Fitting an antibody to the charged and nonpolar surface of a helix-turn-helix protein

This site posed a problem of mixed chemistry. Its helices and loops placed acidic and basic side chains beside methionine, phenylalanine, proline and leucine, so a binder had to cover nonpolar surface without stranding the neighboring charges. The target was an HTH cro/C1-type domain-containing protein from Desulfosporosinus, and the binder an antibody Fv.

Target sequence: MSIGRIISMNIKFFRKSKRLTQEMLAEKVEVSSVYISYIERGSKVPSLELLERISNALGVNPALLLFQENDPKDLEIKKLVGTVSGLEKSTIQFINEMVIAFLNFKDPTHS

Starting heavy-chain and light-chain variable domains: VH: QVQLQESGPGLVAPSQSLSITCTVSGFSLTSFAVNWVRQPPGKGLEWLGMITSSGSAYYNSALKSRLSISKDNSKSQVFLKMNSLHTDDTARYYCARGVFMIMDYWGQGTTVTVSS VL: DIVLTQSPASLSASVGETVTITCRASGNIGEGLAWYQQKQGKSPQLLVYYGDYLEDGVPSRFSGSGSGTQYSLKINSLQPDDFGSYYCQHFSTPPYTFGGGTKLEIK

Backbone model:
Amino acid sequence: MSIGRIISMNIKFFRKSKRLTQEMLAEKVEVSSVYISYIERGSKVPSLELLERISNALGVNPALLLFQENDPKDLEIKKLVGTVSGLEKSTIQFINEMVIAFLNFKDPTHS
Amino acid sequence: QVQLQESGPGLVAPSQSLSITCTVSGFSLTSFAVNWVRQPPGKGLEWLGMITSSGSAYYNSALKSRLSISKDNSKSQVFLKMNSLHTDDTARYYCARGVFMIMDYWGQGTTVTVSS
Amino acid sequence: DIVLTQSPASLSASVGETVTITCRASGNIGEGLAWYQQKQGKSPQLLVYYGDYLEDGVPSRFSGSGSGTQYSLKINSLQPDDFGSYYCQHFSTPPYTFGGGTKLEIK
Repeated sequence: MSIGRIISMNIKFFRKSKRLTQEMLAEKVEVSSVYISYIERGSKVPSLELLERISNALGVNPALLLFQENDPKDLEIKKLVGTVSGLEKSTIQFINEMVIAFLNFKDPTHS
Repeated sequence: QVQLQESGPGLVAPSQSLSITCTVSGFSLTSFAVNWVRQPPGKGLEWLGMITSSGSAYYNSALKSRLSISKDNSKSQVFLKMNSLHTDDTARYYCARGVFMIMDYWGQGTTVTVSS
Repeated sequence: DIVLTQSPASLSASVGETVTITCRASGNIGEGLAWYQQKQGKSPQLLVYYGDYLEDGVPSRFSGSGSGTQYSLKINSLQPDDFGSYYCQHFSTPPYTFGGGTKLEIK
């Protein structure tokens, strides 16, 4: 799979996770919505500069837009990032505390 | 030029174990997953399992107790082992490169016949 | 486990026709589905994945669609080279099961 296709799939994934339309993303990064459509279909590869602007608009590290999924857990982690990425810091902290409490409850040897 | 090639025993007796080797070239096993798929004669495809780039393995639920998938990254080889063979395990066995969980490159497959 | 039900199990069509093959999942798979073509005596080949991404070298007359539990592969203007078997596969959660297949016969 080409790196351009990896980028296309990750941009589409995180855009949908943030509930942005292609037009809304295009406005945020100052390109046409048709150009975003070409990027997401894999017919155009964004420049490194545009990729950085897209990552900023999506609220994710640019490395996630280059991330190649090779483990079933990778998709679940990406889903989790997509679910929480738009939340306030304090809400994310609370969610993380709930996860930690859950894990401690499930471990019979842990306190 | 991504390539995968399966090498197996051809004929195996019931109750014995099957070992198949998938030799890969054109990509690193540290960067891609590998899937195993089989196809009984005249029937459809059955996903057997996969090994991830990091070495974690996932298995078909119905076959999990009999399957083991492992690899040697330095030799570019992935190994499928299946215990307690039945005649129903007669099939063509494929390995395929996995990325985003899809199988973009497939080996030619190797036929394994389980018969006395 | 997610079960994929493909229909029809077999299909005859003439060159130039448009056909649609369907794949129904027993649970929501979130567009995590791929279509493979297998010509007789050959290995499967990836066609379409994650919505409407075409693998390199696949003609644009192939297209995928669907969401949730309902997915389709459409082949416009059938060519003689299109006959063979077609399989869907999901990637929502292991095991990554295949559909039962659709055998496409020309004429």

All structures and binding effects here were inferred by computation, and none was observed experimentally. Numbering runs sequentially along each chain, without an antibody numbering scheme, and residues with no chain label belong to the target. Each candidate was compared with the parent sequence, meaning the best design up to that point.

The first candidate combined heavy-chain Y58->F with light-chain S92->R. The tyrosine had hydrogen-bonded to target D71 and rested against P72, while the serine only grazed E76. It ranked far worse, and no reliable binding arrangement emerged. Losing the hydroxyl that served D71 may have mattered, but the bulky new arginine could also have been responsible.

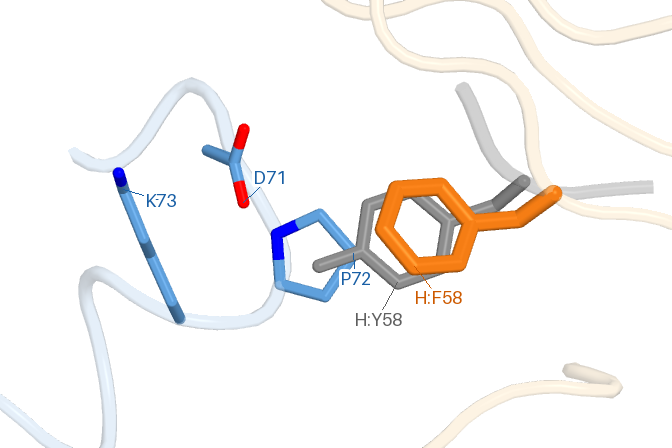
Heavy-chain Y58->F near target D71, P72 and K73, with the old side chain gray, the new one orange and target residues blue. Only one of the repeated predictions is pictured each time, with dashes for its possible hydrogen bonds; the text goes by what most predictions agree on, which may be fewer bonds.

Next came heavy-chain F100->N with light-chain Y96->W. The phenylalanine had touched M1, I6, M9, Q68 and E69, and the tyrosine had touched P72. Predicted binding was weaker. The asparagine hydrogen-bonded to the E69 backbone but covered only M9 and E69, while the tryptophan stayed on P72. Reduced nonpolar coverage may have contributed.

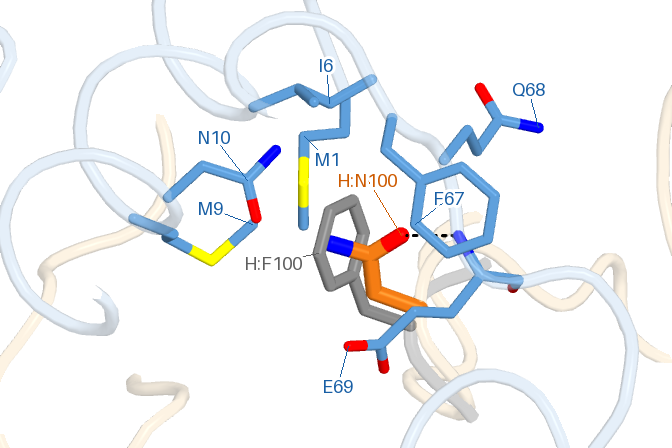
Heavy-chain F100->N among target M1, I6, M9, Q68 and E69.

Heavy-chain F100->N was then tried with heavy-chain M101->L and light-chain G32->F. The methionine had lain along target residues E69 to P72, and the glycine had no lasting contact. This candidate ranked better and became the parent sequence. The new phenylalanine reached F13, L75 and K79, the leucine also reached L75, and the asparagine hydrogen-bonded to E69. Light-chain S92 gained hydrogen bonds to K79, although heavy-chain CDR-H1 lost its hold on Q68 and N70. Covering the nonpolar F13/L75 patch plausibly outweighed those losses, but no mutation was tested alone.

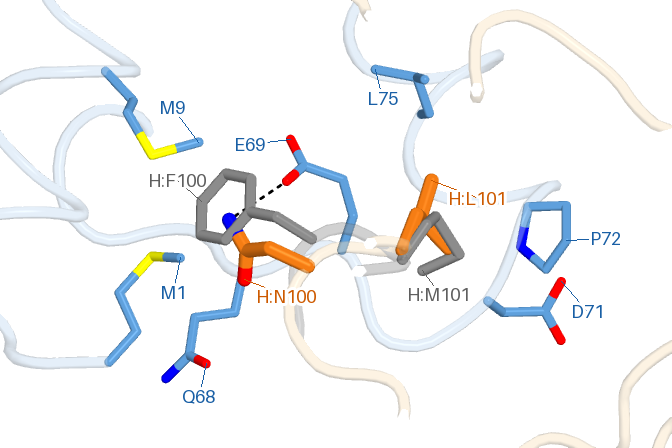
Heavy-chain F100->N and M101->L beside target M1, E69, D71, P72 and L75.

In light-chain CDR-L3, S92->N and P94->T replaced a serine that hydrogen-bonded to K79 and a proline that touched P72. The pair was superior by the score and was carried forward. Both new residues kept the same partners, so the contacts did not explain the gain.

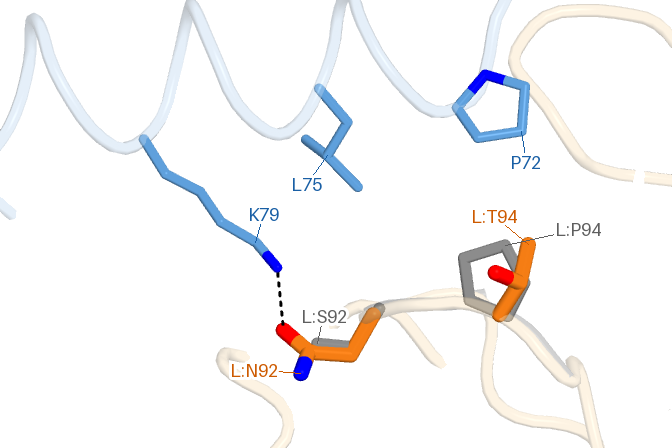
Light-chain S92->N and P94->T near target P72, L75 and K79.

Heavy-chain A57->T altered a residue with no regular target contact, and light-chain Y96->W accompanied it, replacing the ring against P72. Predicted binding was essentially unchanged, so the parent sequence stayed. The threonine found no partner and the tryptophan still touched P72, suggesting that the extra bulk was simply tolerated.

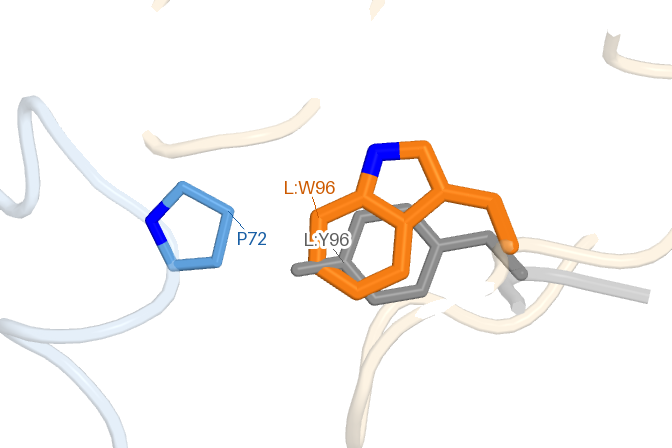
Light-chain Y96->W beside target P72.

Light-chain F32->V and Y50->W changed two aromatics, the first covering F13, L75 and K79, the second lying against M9 and K12 with a backbone hydrogen bond to the lysine. The result was inferior by the score. Valine only brushed L75, and tryptophan touched M9 and E69 but left K12, which also lost its salt bridge to light-chain E31. Valine was probably too short to span the patch, though the losses at K12 may have mattered too.

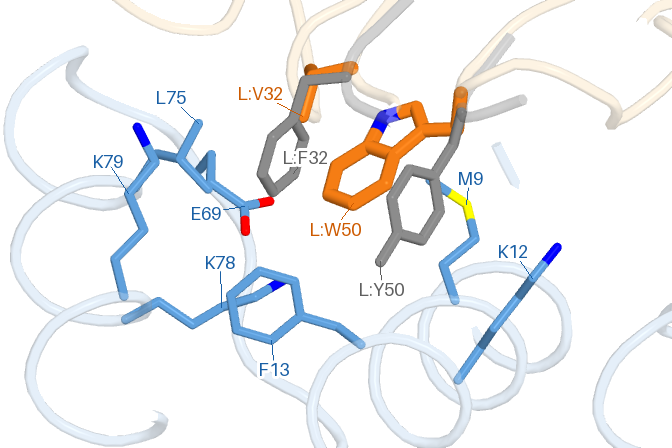
Light-chain Y50->W and F32->V near target M9, K12, F13, L75 and K79.

Another candidate carried heavy-chain M50->L and T52->L, at positions that had touched P72 and D71 respectively. Predicted binding was much weaker. The antibody shifted, heavy-chain L50 lost the target, and heavy-chain L52 lay against E69, D71 and P72, while heavy-chain L101 left both acids. A larger nonpolar group beside these carboxylates may have displaced the CDR-H3 loop.

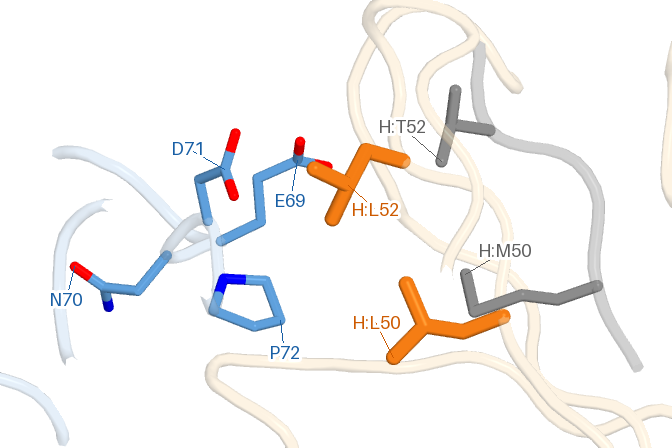
Heavy-chain T52->L and M50->L near target E69, N70, D71 and P72.

Three tyrosines were replaced together by heavy-chain Y58->G, light-chain Y53->G and light-chain Y96->N. The first had engaged D71 and P72, and the third P72. Light-chain Y53 had lain across R5, S8, M9, K12, E40 and R41, hydrogen-bonding to the S8 and E40 backbones. This design ranked far worse. It settled into a different position, with almost no contact from the three replacements. Removing so much ring surface and hydrogen bonding at once probably unseated it.

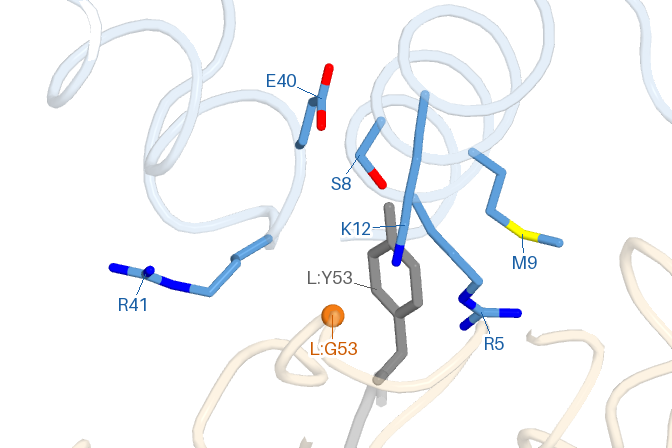
Light-chain Y53->G amid target R5, S8, M9, K12, E40 and R41.

Heavy-chain L101->G came with light-chain N92->L and Y96->K. The leucine had touched E69, D71, P72 and L75, the asparagine had hydrogen-bonded to K79, and the tyrosine had met P72. The candidate was far inferior by the score and yielded no trustworthy complex. A central cavity, a lost polar partner and a charge beside proline were all plausible causes.

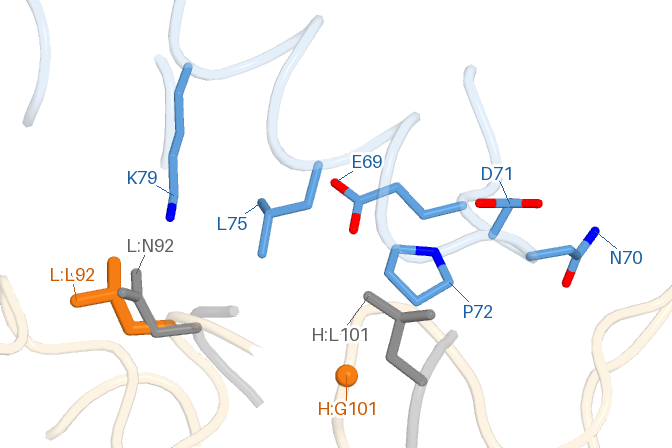
Heavy-chain L101->G and light-chain N92->L near target E69, D71, P72, L75 and K79.

The next set was heavy-chain T52->K with light-chain F91->M and T94->Q, whose old residues had respectively touched D71, skimmed L75 and touched P72. Predicted binding became much weaker. The lysine formed a salt bridge with D71, but the antibody moved and heavy-chain Y58 lost its hydrogen bond to that aspartate. The glutamine lost P72, which the methionine scarcely reached. As with leucine, a longer side chain at heavy-chain position 52 may have disturbed the fit, even with a complementary charge.

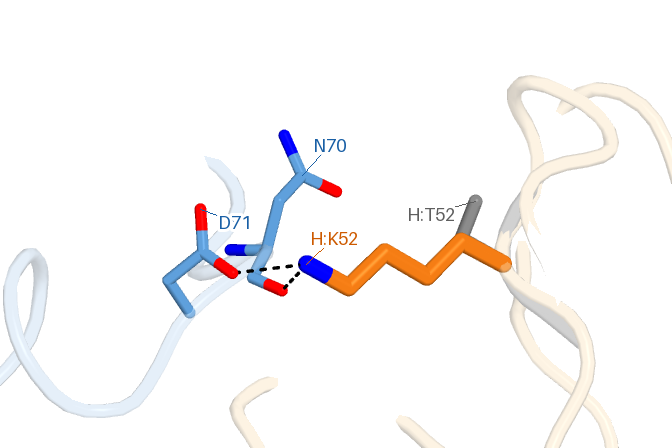
Heavy-chain T52->K near target N70 and D71, with the old binder overlaid on the new pose.

Light-chain F32->E replaced the ring over F13, L75 and K79, while light-chain Y49->M replaced a framework tyrosine that touched M1, R5 and M9 and hydrogen-bonded to R5. Together they ranked much worse. The glutamate paired with K79, but it left F13 and sat near the like-charged E76. Methionine retained M1 and M9 but lost R5. One new salt bridge apparently could not offset the repulsion and the missing aromatic contacts.

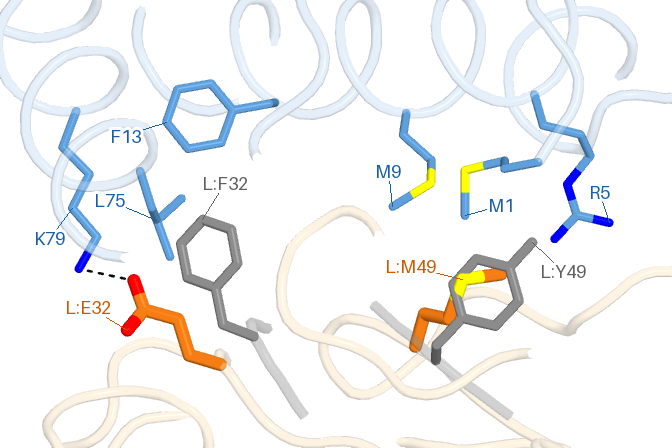
Light-chain F32->E and Y49->M near target M1, R5, M9, F13, L75 and K79.

Heavy-chain L101->Y was paired with light-chain Y49->K, changing the leucine on E69, D71, P72 and L75 and the tyrosine bonded to R5. By the score, the pair was greatly inferior. The new tyrosine kept the leucine's partners, added N70 and hydrogen-bonded to the D71 backbone. The lysine lost the old contacts and brought a positive charge near R5, making it the likelier culprit, though this was not isolated.

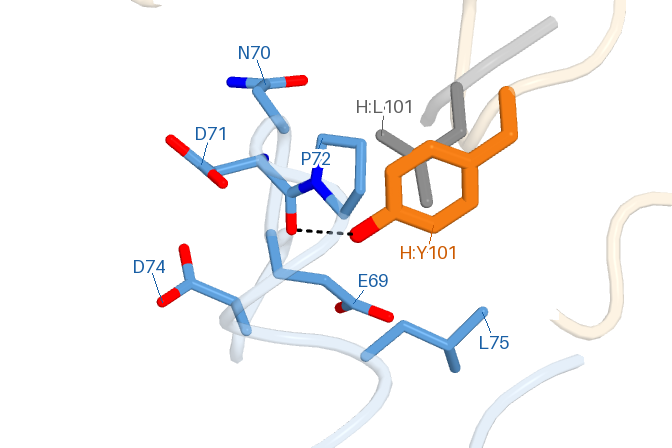
Heavy-chain L101->Y beside target E69, N70, D71, P72 and L75.

Light-chain F32->D, Y50->H and D52->S changed the ring on the F13/L75 patch, the tyrosine against M9 and K12, and an aspartate salt-bridged to K12. Far weaker binding was predicted. The new aspartate hardly reached L75 or K79, histidine kept only M9, and serine merely grazed K12. Uncovering the patch while stripping K12 of partners probably accounted for the decline.

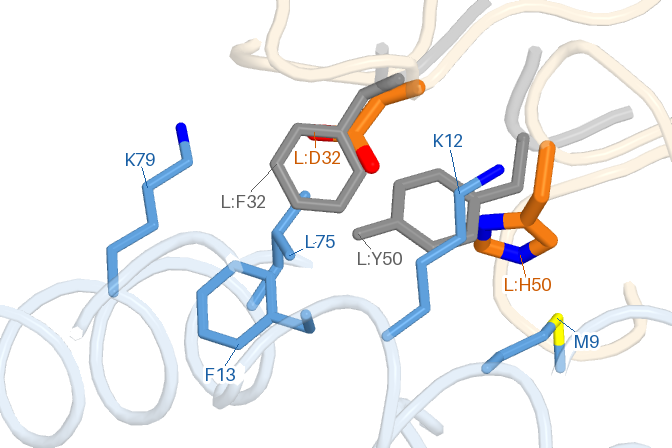
Light-chain Y50->H and F32->D near target M9, K12, F13, L75 and K79.

Heavy-chain A33->V and Y58->L were combined with light-chain F32->S. The alanine had skimmed N70, the tyrosine had engaged D71 and P72, and the phenylalanine had covered F13, L75 and K79. The combination ranked far worse. Valine remained peripheral, leucine kept P72 but lost D71, and serine only brushed L75. Every replacement of heavy-chain Y58 had removed its hydroxyl, and every replacement of light-chain F32 its ring, so both features looked important, although other mutations always came along.

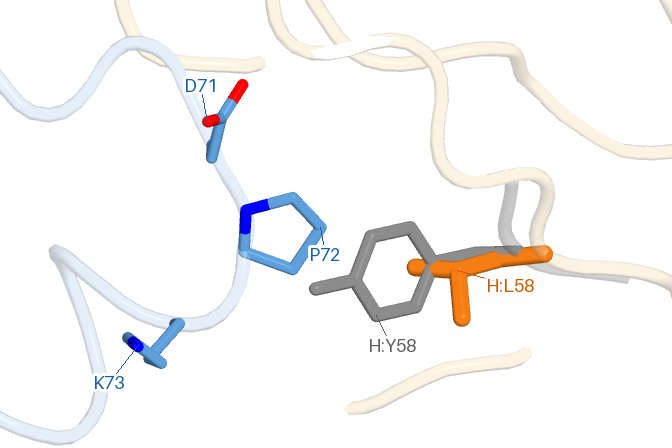
Heavy-chain Y58->L near target D71, P72 and K73.

Heavy-chain F32->N, heavy-chain A57->T and light-chain G51->A all changed residues that had no persistent target contact in the parent sequence. Predicted binding was stronger, and all three were retained. None of the new residues engaged the target, and light-chain Y50 and Y96 loosened their contacts with K12 and P72. The contacts offered no explanation, though an effect on loop shape was conceivable.

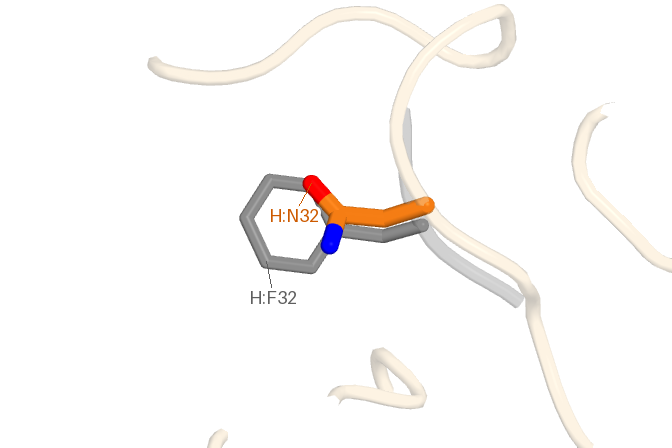
Heavy-chain F32->N, with no target residue close enough to draw.

Light-chain F91->Y and Y96->W altered rings that were just within reach of L75 and P72 respectively. This candidate ranked better and became the parent sequence. Both contacts stayed marginal, while light-chain Y50 regained K12, so any benefit may have been indirect. The tryptophan had already appeared in one weaker and one unchanged candidate and could not be credited alone.

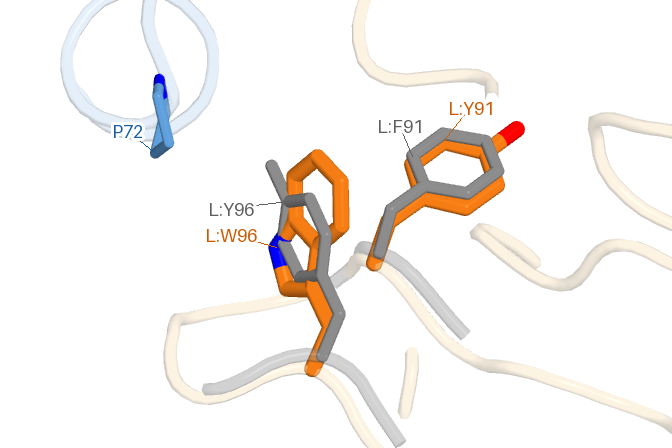
Light-chain F91->Y and Y96->W near target P72.

Heavy-chain L101->Y was also tried with light-chain D52->Q and W96->T. These replaced the leucine on E69, D71, P72 and L75, the aspartate paired with K12, and the ring skimming P72. The design was inferior by the score. This time the tyrosine touched only P72, glutamine offered K12 a hydrogen bond in place of the salt bridge, and threonine lost contact. Since the same tyrosine had fitted closely before, its fit probably depended on its neighbors.

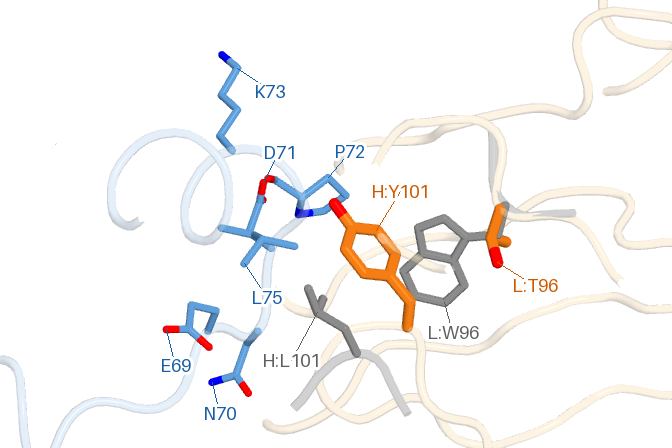
Heavy-chain L101->Y and light-chain W96->T near target E69, D71, P72 and L75.

The best design overall was therefore the one that added light-chain F91->Y and Y96->W. It also carried heavy-chain F32->N, A57->T, F100->N and M101->L, and light-chain G32->F, G51->A, S92->N and P94->T. It ranked far better than the start, with a confidently predicted interface.

Its sequences were: VH: QVQLQESGPGLVAPSQSLSITCTVSGFSLTSNAVNWVRQPPGKGLEWLGMITSSGSTYYNSALKSRLSISKDNSKSQVFLKMNSLHTDDTARYYCARGVNLIMDYWGQGTTVTVSS VL: DIVLTQSPASLSASVGETVTITCRASGNIGEFLAWYQQKQGKSPQLLVYYADYLEDGVPSRFSGSGSGTQYSLKINSLQPDDFGSYYCQHYNTTPWTFGGGTKLEIK

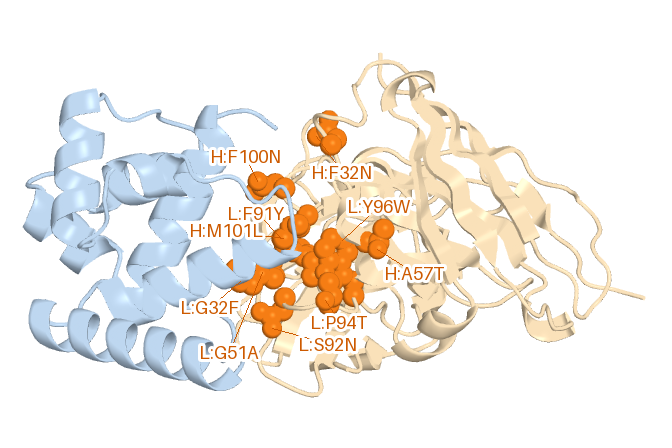
The whole final complex, with the target pale blue, the binder pale orange and side chains that differ from the start as orange spheres.

For this target, the predictions favored an aromatic ring at light-chain position 32 over F13, L75 and K79, with light-chain N92 hydrogen-bonding to that lysine. Along the stretch from E69 to L75, they favored nonpolar cover from heavy-chain L101, a polar partner for E69 in heavy-chain N100, and the hydroxyl of heavy-chain Y58 on D71. Heavy-chain M50 and light-chain T94 flanked P72, with a compact heavy-chain T52 beside D71. The basic helix bearing R5, M9, K12 and K16 suited light-chain tyrosines Y49, Y50 and Y53, backed by light-chain acids: E31 for K12 and K16, D52 for K12, and D56 for R5.

Bearing in mind that mutations always came in groups, the predictions argued against shrinking these aromatics, lengthening heavy-chain residue 52, removing the partners of K12, or placing a positive charge near R5 or a negative one near E76. Candidates that gained a salt bridge while giving up established packing and hydrogen bonds ranked far worse.